The target is glutaredoxin 3 from Eubacterium: MQNRKITLYTWPHCPFCISAKRLLKARGLQYEDYNILGKSAEKEDLIAKTGQTTVPYIFFDDELIGGYSELAALDDSGKLAEIFGK

The starting binder is a nanobody, numbered sequentially along its chain: QVQLQESGGGLVQAGGSLRLSCAASGHTSSTKAVGWFRQAPGKEREFVGAIRMLTGVTSYADSVKDRFTISRDNAKNTVYLEMNNLKPEDTAVYYCAAREGSQRDLRGPEYYSYWGQGTQVTVSS

In silico complex, binder last:
């Protein structure tokens, strides 16, 4: 069973957001997806808390992983499977 | 409430190697990253490198890249800084620090809530 919560803050048509969701689904990982398109207050809060200015924002529990590139790197190295016990 | 203790500092000749340890106790499960900082006489405290505890991803200052390596031993709640090919410019008090926040940038000392007391590293020519 999934031992950590995955949360995404995304724009629906962002290619990297789509890629991140596709990757997680391909690995059988459950996630919550929050659409923040047009929600500038939410985006500004994320920037202030994380220092990241681009979507997607990907969190494992309360820890920012980053965007798609960072998620993909964890997957490519086998660390994503290790973190989630797959 | 994490307590950090550095060890392994000392005097070493240029070109030599030294390994520092940062032992953590208390609420260590909440620590997201451990960073190493240093402060030389007459200089501001500067970032040396850091490791993310969940992923093992490391980041280093350009000045120490390829010479210093950060690793961890989760069973001992200890992070190491292995310093090779040491130069007189590396002479400083070295601090380890722990953070709980979600900031992407690992370099800012303001993101670290817990600090060790520091250990002196002196590199003689």
């Amino acid at each position: 069973m999934q031992n950590r919560k995955i949360t995404l803050y995304t724009w629906p048509h962002c290619p990297f957001c789509i890629s991140a969701k596709r990757l997680l689904k391909a690995r059988g990982l459950q996630y919550e997806d929050y659409n923040i398109l047009g929600k500038s207050a939410e985006k500004e809060d994320l920037i202030a808390k994380t220092g990241q200015t681009t979507v997607p924002y990907i969190f494992f529990d309360d820890e920012l992983i980053g965007g798609y590139s960072e998620l993909a790197a964890l997957d490519d190295s086998g660390k994503l499977a290790e973190i989630f016990g797959k | 409430q994490v307590q950090l203790q550095e060890s392994g500092g000392g005097l070493v000749q240029a070109g030599g190697s030294l390994r520092l340890s940062c032992a953590a106790s208390g609420h260590t499960s909440s620590t997201k990253a451990v960073g190493w900082f240093r402060q030389a006489p007459g200089k501001e405290r500067e970032f040396v490198g850091a490791i993310r505890m969940l992923t093992g991803v490391t980041s280093y200052a350009d000045s120490v890249k390829d010479r210093f390596t950060i690793s961890r031993d989760n069973a001992k709640n200890t992070v190491y800084l292995e310093m090779n090919n040491l130069k007189p410019e590396d002479t400083a008090v070295y601090y380890c620090a722990a953070r709980e926040g979600s900031q992407r940038d690992l370099r800012g000392p303001e993101y670290y809530s817990y600090w060790g007391q520091g250990t002196q590293v002196t590199v003689s020519s």

All structures and changes in binding described here are computed predictions, not measurements.

The first mutant changes the binder's threonine 55 to phenylalanine, and its interface is predicted to bind worse. Thr55, in CDR2, packs against the target's Leu74, whereas the mutant cannot be placed with confidence. The ring may be too bulky for the site.

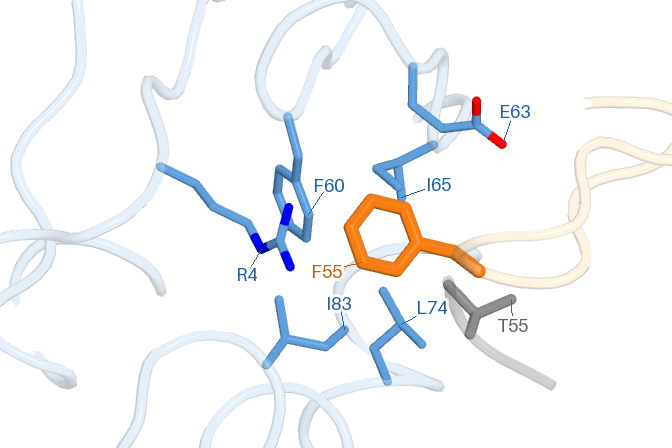
Threonine 55 to phenylalanine near the target's Phe60 and Leu74, with the old side chain gray, the new one orange and target residues blue. These views use one predicted model apiece and draw its polar contacts as dashes; the text goes by what most predictions agree on, which may be fewer bonds.

With arginine 52 to phenylalanine, also in CDR2, predicted binding trails that of the starting design. Arg52 forms a salt bridge with the target's Glu63, which a neutral ring cannot reproduce. That loss is a plausible cause, although the mutant yields no reliable pose to inspect.

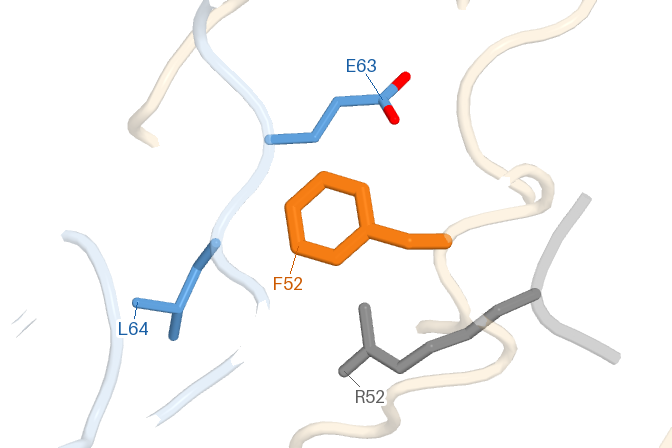
Arginine 52 to phenylalanine beside the target's Glu63 and Leu64.

For glutamine 103 to arginine, in CDR3, the computed verdict is improved binding. Gln103 hydrogen-bonds to the backbone of the target's Ala48 and Lys49 and rests against Thr50; arginine keeps all but the Lys49 bond. The contacts alone do not explain the gain, but these target residues lie at the end of a helix, where exposed carbonyls tend to favor a positive charge. This mutant becomes the best design so far.

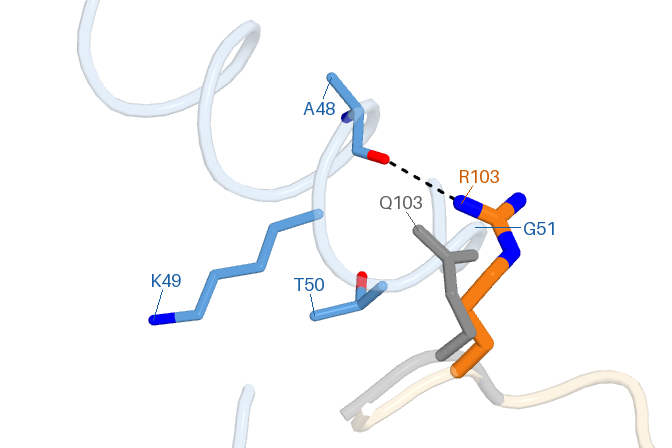
Glutamine 103 to arginine with the target's Ala48, Lys49 and Thr50.

Grafting lysine 32 to leucine, leucine 54 to isoleucine and serine 102 to alanine onto that design improves its predicted grip. In CDR1, Leu32 exchanges a salt bridge with the target's Asp62 for packing against Asp62 and Glu63. In CDR2, Ile54 retains contact with the target's Arg4, Phe60 and Glu63, adding Asp61 and a backbone hydrogen bond to Glu63. In CDR3, Ala102 gives up serine's bonds to the target backbone at Asp62 and Leu64 and touches Lys49.

The binder's Arg52 also gains packing on Glu63, while Thr55 gains a backbone bond to it and contact with Phe60. CDR2 thus seems to sit more closely along the target's strand, though no single replacement can take the credit. All three are carried forward.

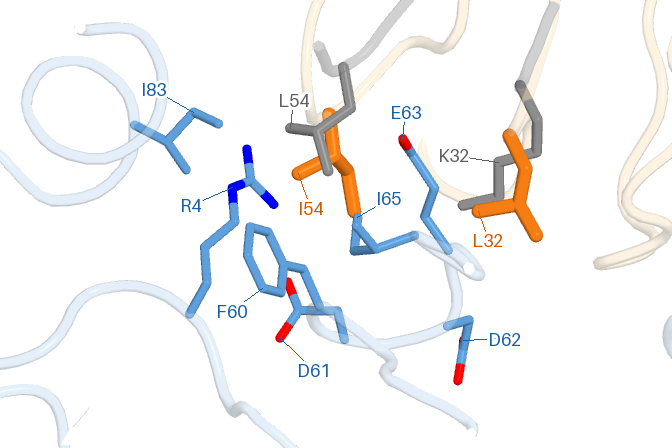
Leucine 54 to isoleucine and lysine 32 to leucine near the target's Phe60, Asp62 and Glu63.

For threonine 55 to aspartate, the predicted outlook is strongly negative. Thr55 now packs against the target's Phe60, Glu63, Leu74 and Ile83 and hydrogen-bonds to Glu63 through both backbone and side chain. No dependable pose emerges for aspartate, whose charge is probably unwelcome among hydrophobic residues and beside another acid.

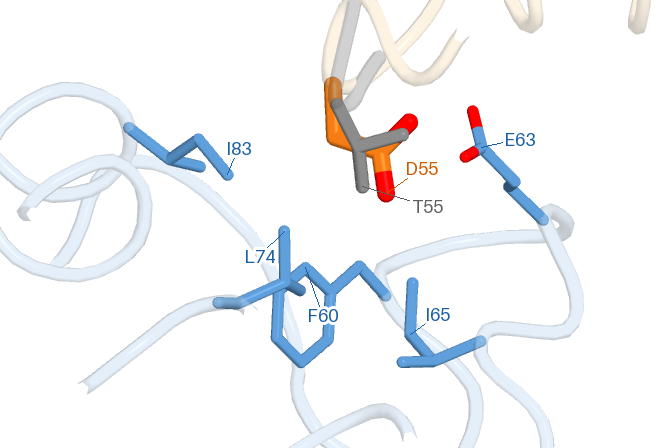
Threonine 55 to aspartate, overlaid on the earlier design's pose, near the target's Phe60, Glu63 and Leu74.

Arginine 52 to lysine is expected to strengthen binding. Both side chains pack against the target's Glu63 and hydrogen-bond to the backbone of Leu64, but the binder's neighboring Met53 now adds a backbone bond to Glu63. The slimmer lysine may let the loop settle while preserving the positive charge. It joins the best design so far.

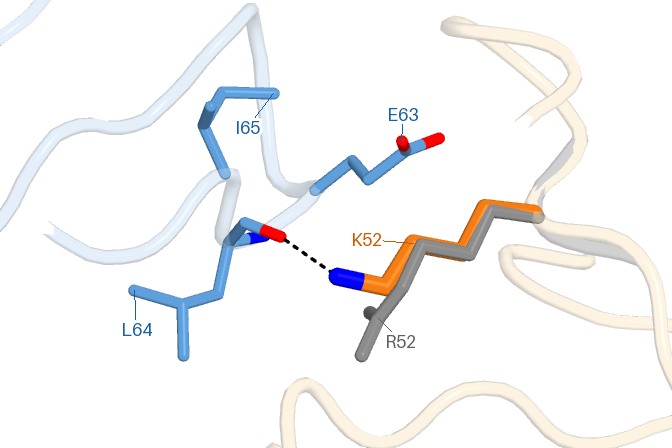
Arginine 52 to lysine with the target's Glu63, Leu64 and Ile65.

When leucine 32 to tryptophan, isoleucine 54 to threonine and threonine 55 to lysine are combined, the interface is predicted to bind far worse. All three original residues touch the target's Glu63, and the mutant has no trustworthy pose. Added bulk at 32, reduced hydrophobic surface at 54 and a charge near the target's Phe60 could each contribute.

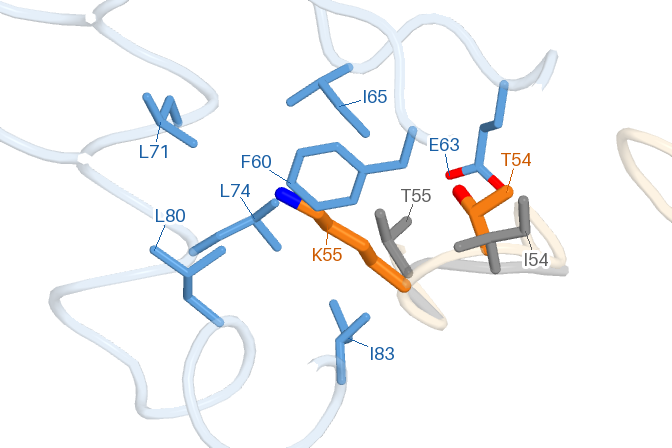
Threonine 55 to lysine and isoleucine 54 to threonine, overlaid on the earlier design's pose, near the target's Phe60, Glu63 and Ile83.

With threonine 55 to glycine, modelled binding falls far behind that of the best design so far. Glycine offers neither a methyl group for the target's hydrophobic patch nor a hydroxyl for its Glu63, and the binder's placement becomes uncertain. Since phenylalanine and aspartate also fare poorly, the site appears to need a compact, neutral side chain that still fills it.

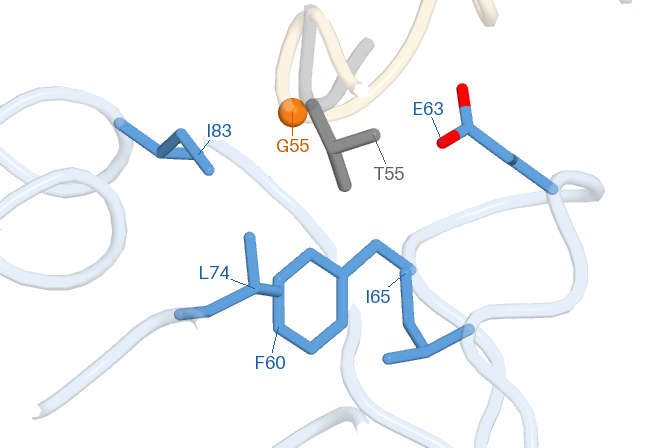
Threonine 55 to glycine, overlaid on the earlier design's pose, near the target's Phe60, Leu74 and Ile83.

For threonine 55 to lysine, alanine 102 to leucine and arginine 104 to tryptophan together, the computed verdict is much worse binding. Ala102 only grazes the target. Arg104, however, forms a salt bridge with the target's Glu70, hydrogen-bonds to Gln52 and the Thr50 backbone, and packs against Leu64. The mutant disturbs both CDR2 and CDR3 and cannot be positioned reliably, so the cause remains unresolved.

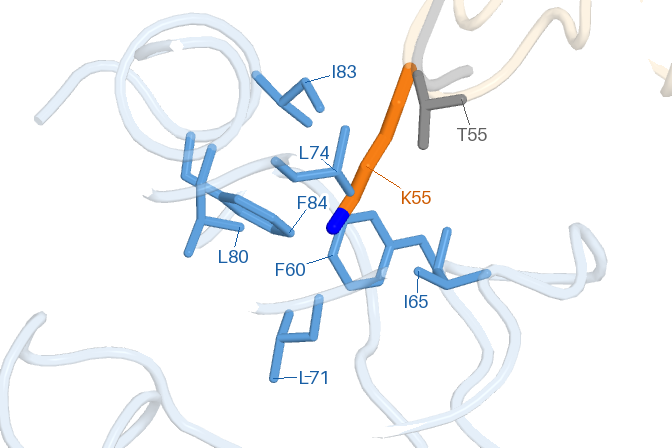
Threonine 55 to lysine, overlaid on the earlier design's pose, among the target's Phe60, Ile65, Leu74 and Ile83.

Introducing arginine 99 to glutamine in CDR3 tightens the predicted grip on the target. Neither residue makes a lasting contact with it, so the contacts offer no explanation; an indirect effect on loop shape is possible. Gln99 is carried forward.

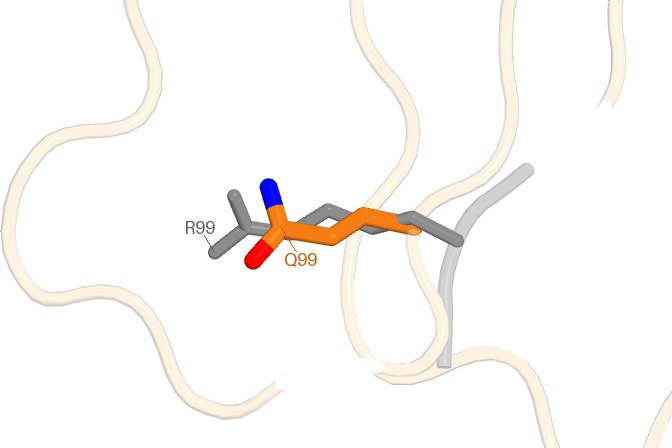
Arginine 99 to glutamine, with no target residue close enough to draw.

The modelled outlook for arginine 103 to alanine is sharply unfavorable. The hydrogen bond to the target's Ala48 backbone disappears, and packing against Thr50 shrinks to a faint touch on Lys49 and Thr50. Alanine is presumably too short, as well as unable to donate a side-chain hydrogen bond.

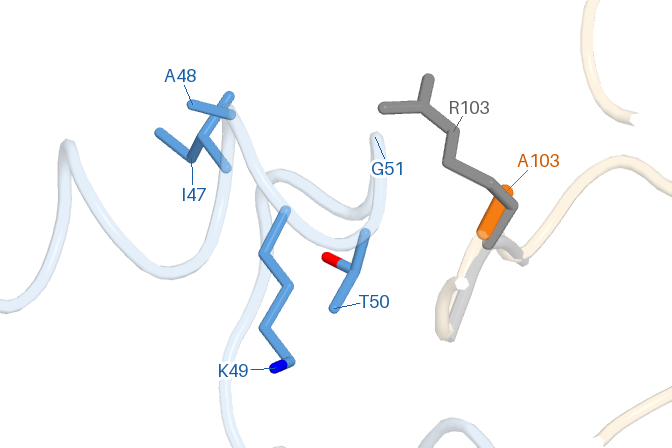
Arginine 103 to alanine beside the target's Ala48, Lys49 and Thr50.

Threonine 31 to isoleucine is expected to leave binding about the same. This CDR1 position has no persistent contact with the target before or after, which fits its indifference to the replacement. Thr31 stays.

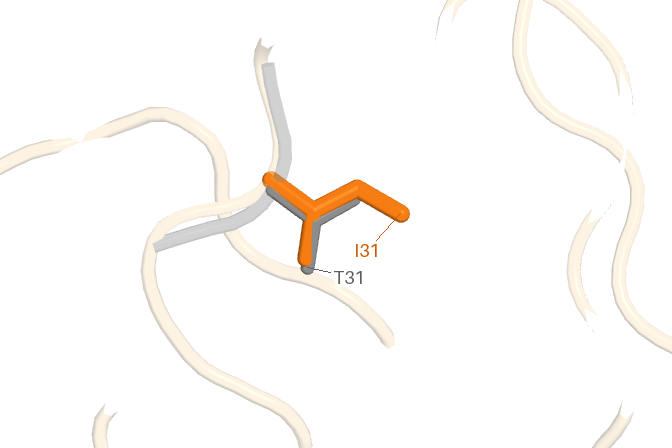
Threonine 31 to isoleucine, with no target residue within drawing range.

In the arginine 103 to tryptophan mutant, the interface is predicted to bind much less well. The ring packs against the target's Thr50, Phe59, Glu63 and Leu64 but loses the bond to Ala48. The binder's Arg104 also loses its backbone bond to Thr50 and its packing on Gln52, and Leu32 leaves Glu63. The new packing seems to come at the cost of displacing other contacts.

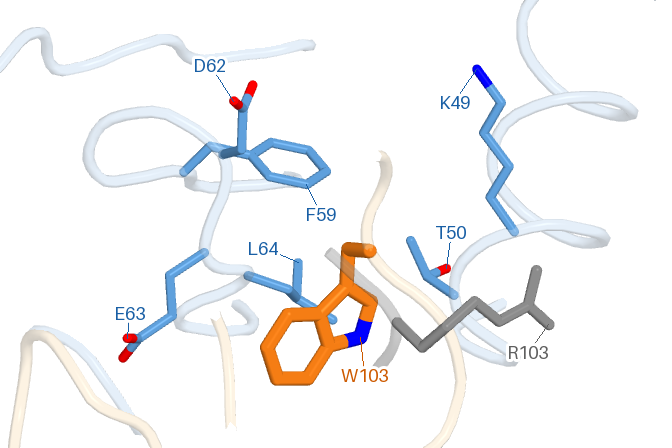
Arginine 103 to tryptophan, with the old binder overlaid on the new pose, near the target's Thr50, Phe59 and Leu64.

Predicted binding with arginine 103 to glutamate lags far behind that of the best design so far, and no convincing pose is found. A carboxylate cannot donate arginine's hydrogen bond to the target's Ala48 backbone and would likely be repelled by the carbonyls there. Taken together, the mutants at 103 suggest a need for a long hydrogen-bond donor, preferably positive.

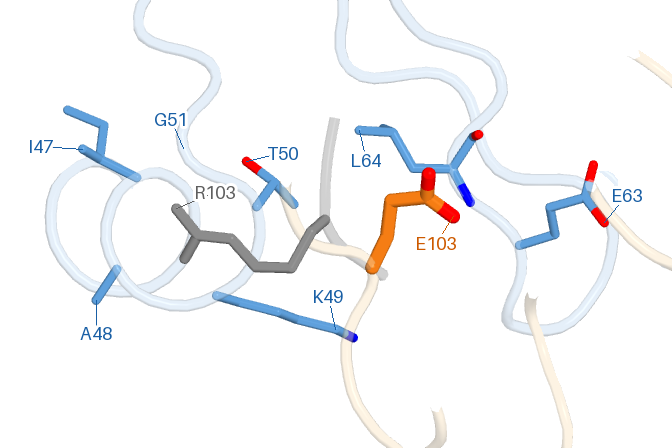
Arginine 103 to glutamate, overlaid on the earlier design's pose, near the target's Ala48, Lys49 and Thr50.

For arginine 104 to tyrosine, the computed verdict is roughly steady binding. Tyrosine keeps the backbone bond to the target's Thr50 and the packing on Leu64. It loses Gln52, replaces the Glu70 salt bridge with a hydrogen bond, and adds packing against Gly66 and Glu70. These exchanges apparently balance, suggesting that charge is dispensable here. Arg104 is retained.

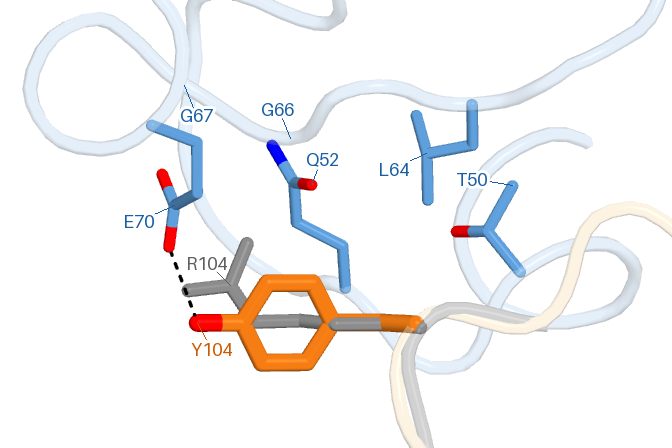
Arginine 104 to tyrosine with the target's Thr50, Gln52, Leu64 and Glu70.

Applying leucine 32 to lysine, lysine 52 to arginine and threonine 55 to isoleucine greatly loosens the predicted grip. Lys32 packs against the target's Asp62 and Glu63 as leucine does, without a salt bridge. Arg52 keeps the bond to the Leu64 backbone but loses packing on Glu63. Ile55 adds contact with the target's Ile65 yet lacks threonine's side-chain bond to Glu63. A weaker hold on Glu63 may be responsible, and arginine ranks below lysine at 52 when compared alone, but the three effects cannot be separated here.

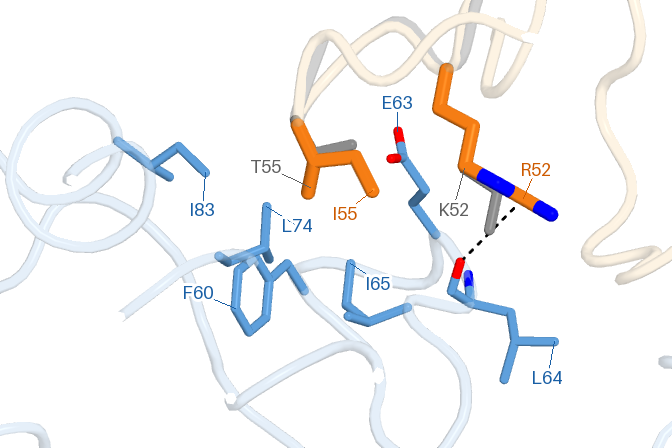
Threonine 55 to isoleucine and lysine 52 to arginine near the target's Glu63, Leu64 and Ile65.

The best design overall carries Leu32, Lys52, Ile54, Gln99, Ala102 and Arg103. It has a confidently modelled interface and is predicted to bind far better than the starting nanobody.

Its sequence is: QVQLQESGGGLVQAGGSLRLSCAASGHTSSTLAVGWFRQAPGKEREFVGAIKMITGVTSYADSVKDRFTISRDNAKNTVYLEMNNLKPEDTAVYYCAAQEGARRDLRGPEYYSYWGQGTQVTVSS

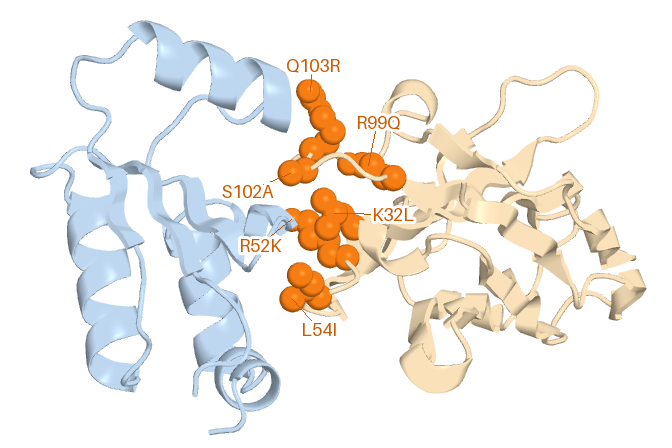
The final complex, with the target pale blue, the binder pale orange and side chains that differ from the start as orange spheres.

Against this target, the predictions favor a CDR2 whose backbone at positions 53 to 55 hydrogen-bonds to the target's Glu63. Position 52 prefers lysine to arginine, and position 55 prefers threonine, which can both bond to Glu63 and pack against the target's Phe60, Leu74 and Ile83. Leu32 and Ile54 supply packing around Glu63, although they and Ala102 are supported only as a group. In CDR3, the favored residues are arginine at 103, reaching the target's Ala48 backbone, and arginine or tyrosine at 104, reaching its Glu70 while keeping the backbone bond to Thr50. Glutamine is preferred at 99 despite making no steady contact. The predictions argue against phenylalanine at 52, against bulk, charge or a missing side chain at 55, and against short, aromatic or acidic residues at 103.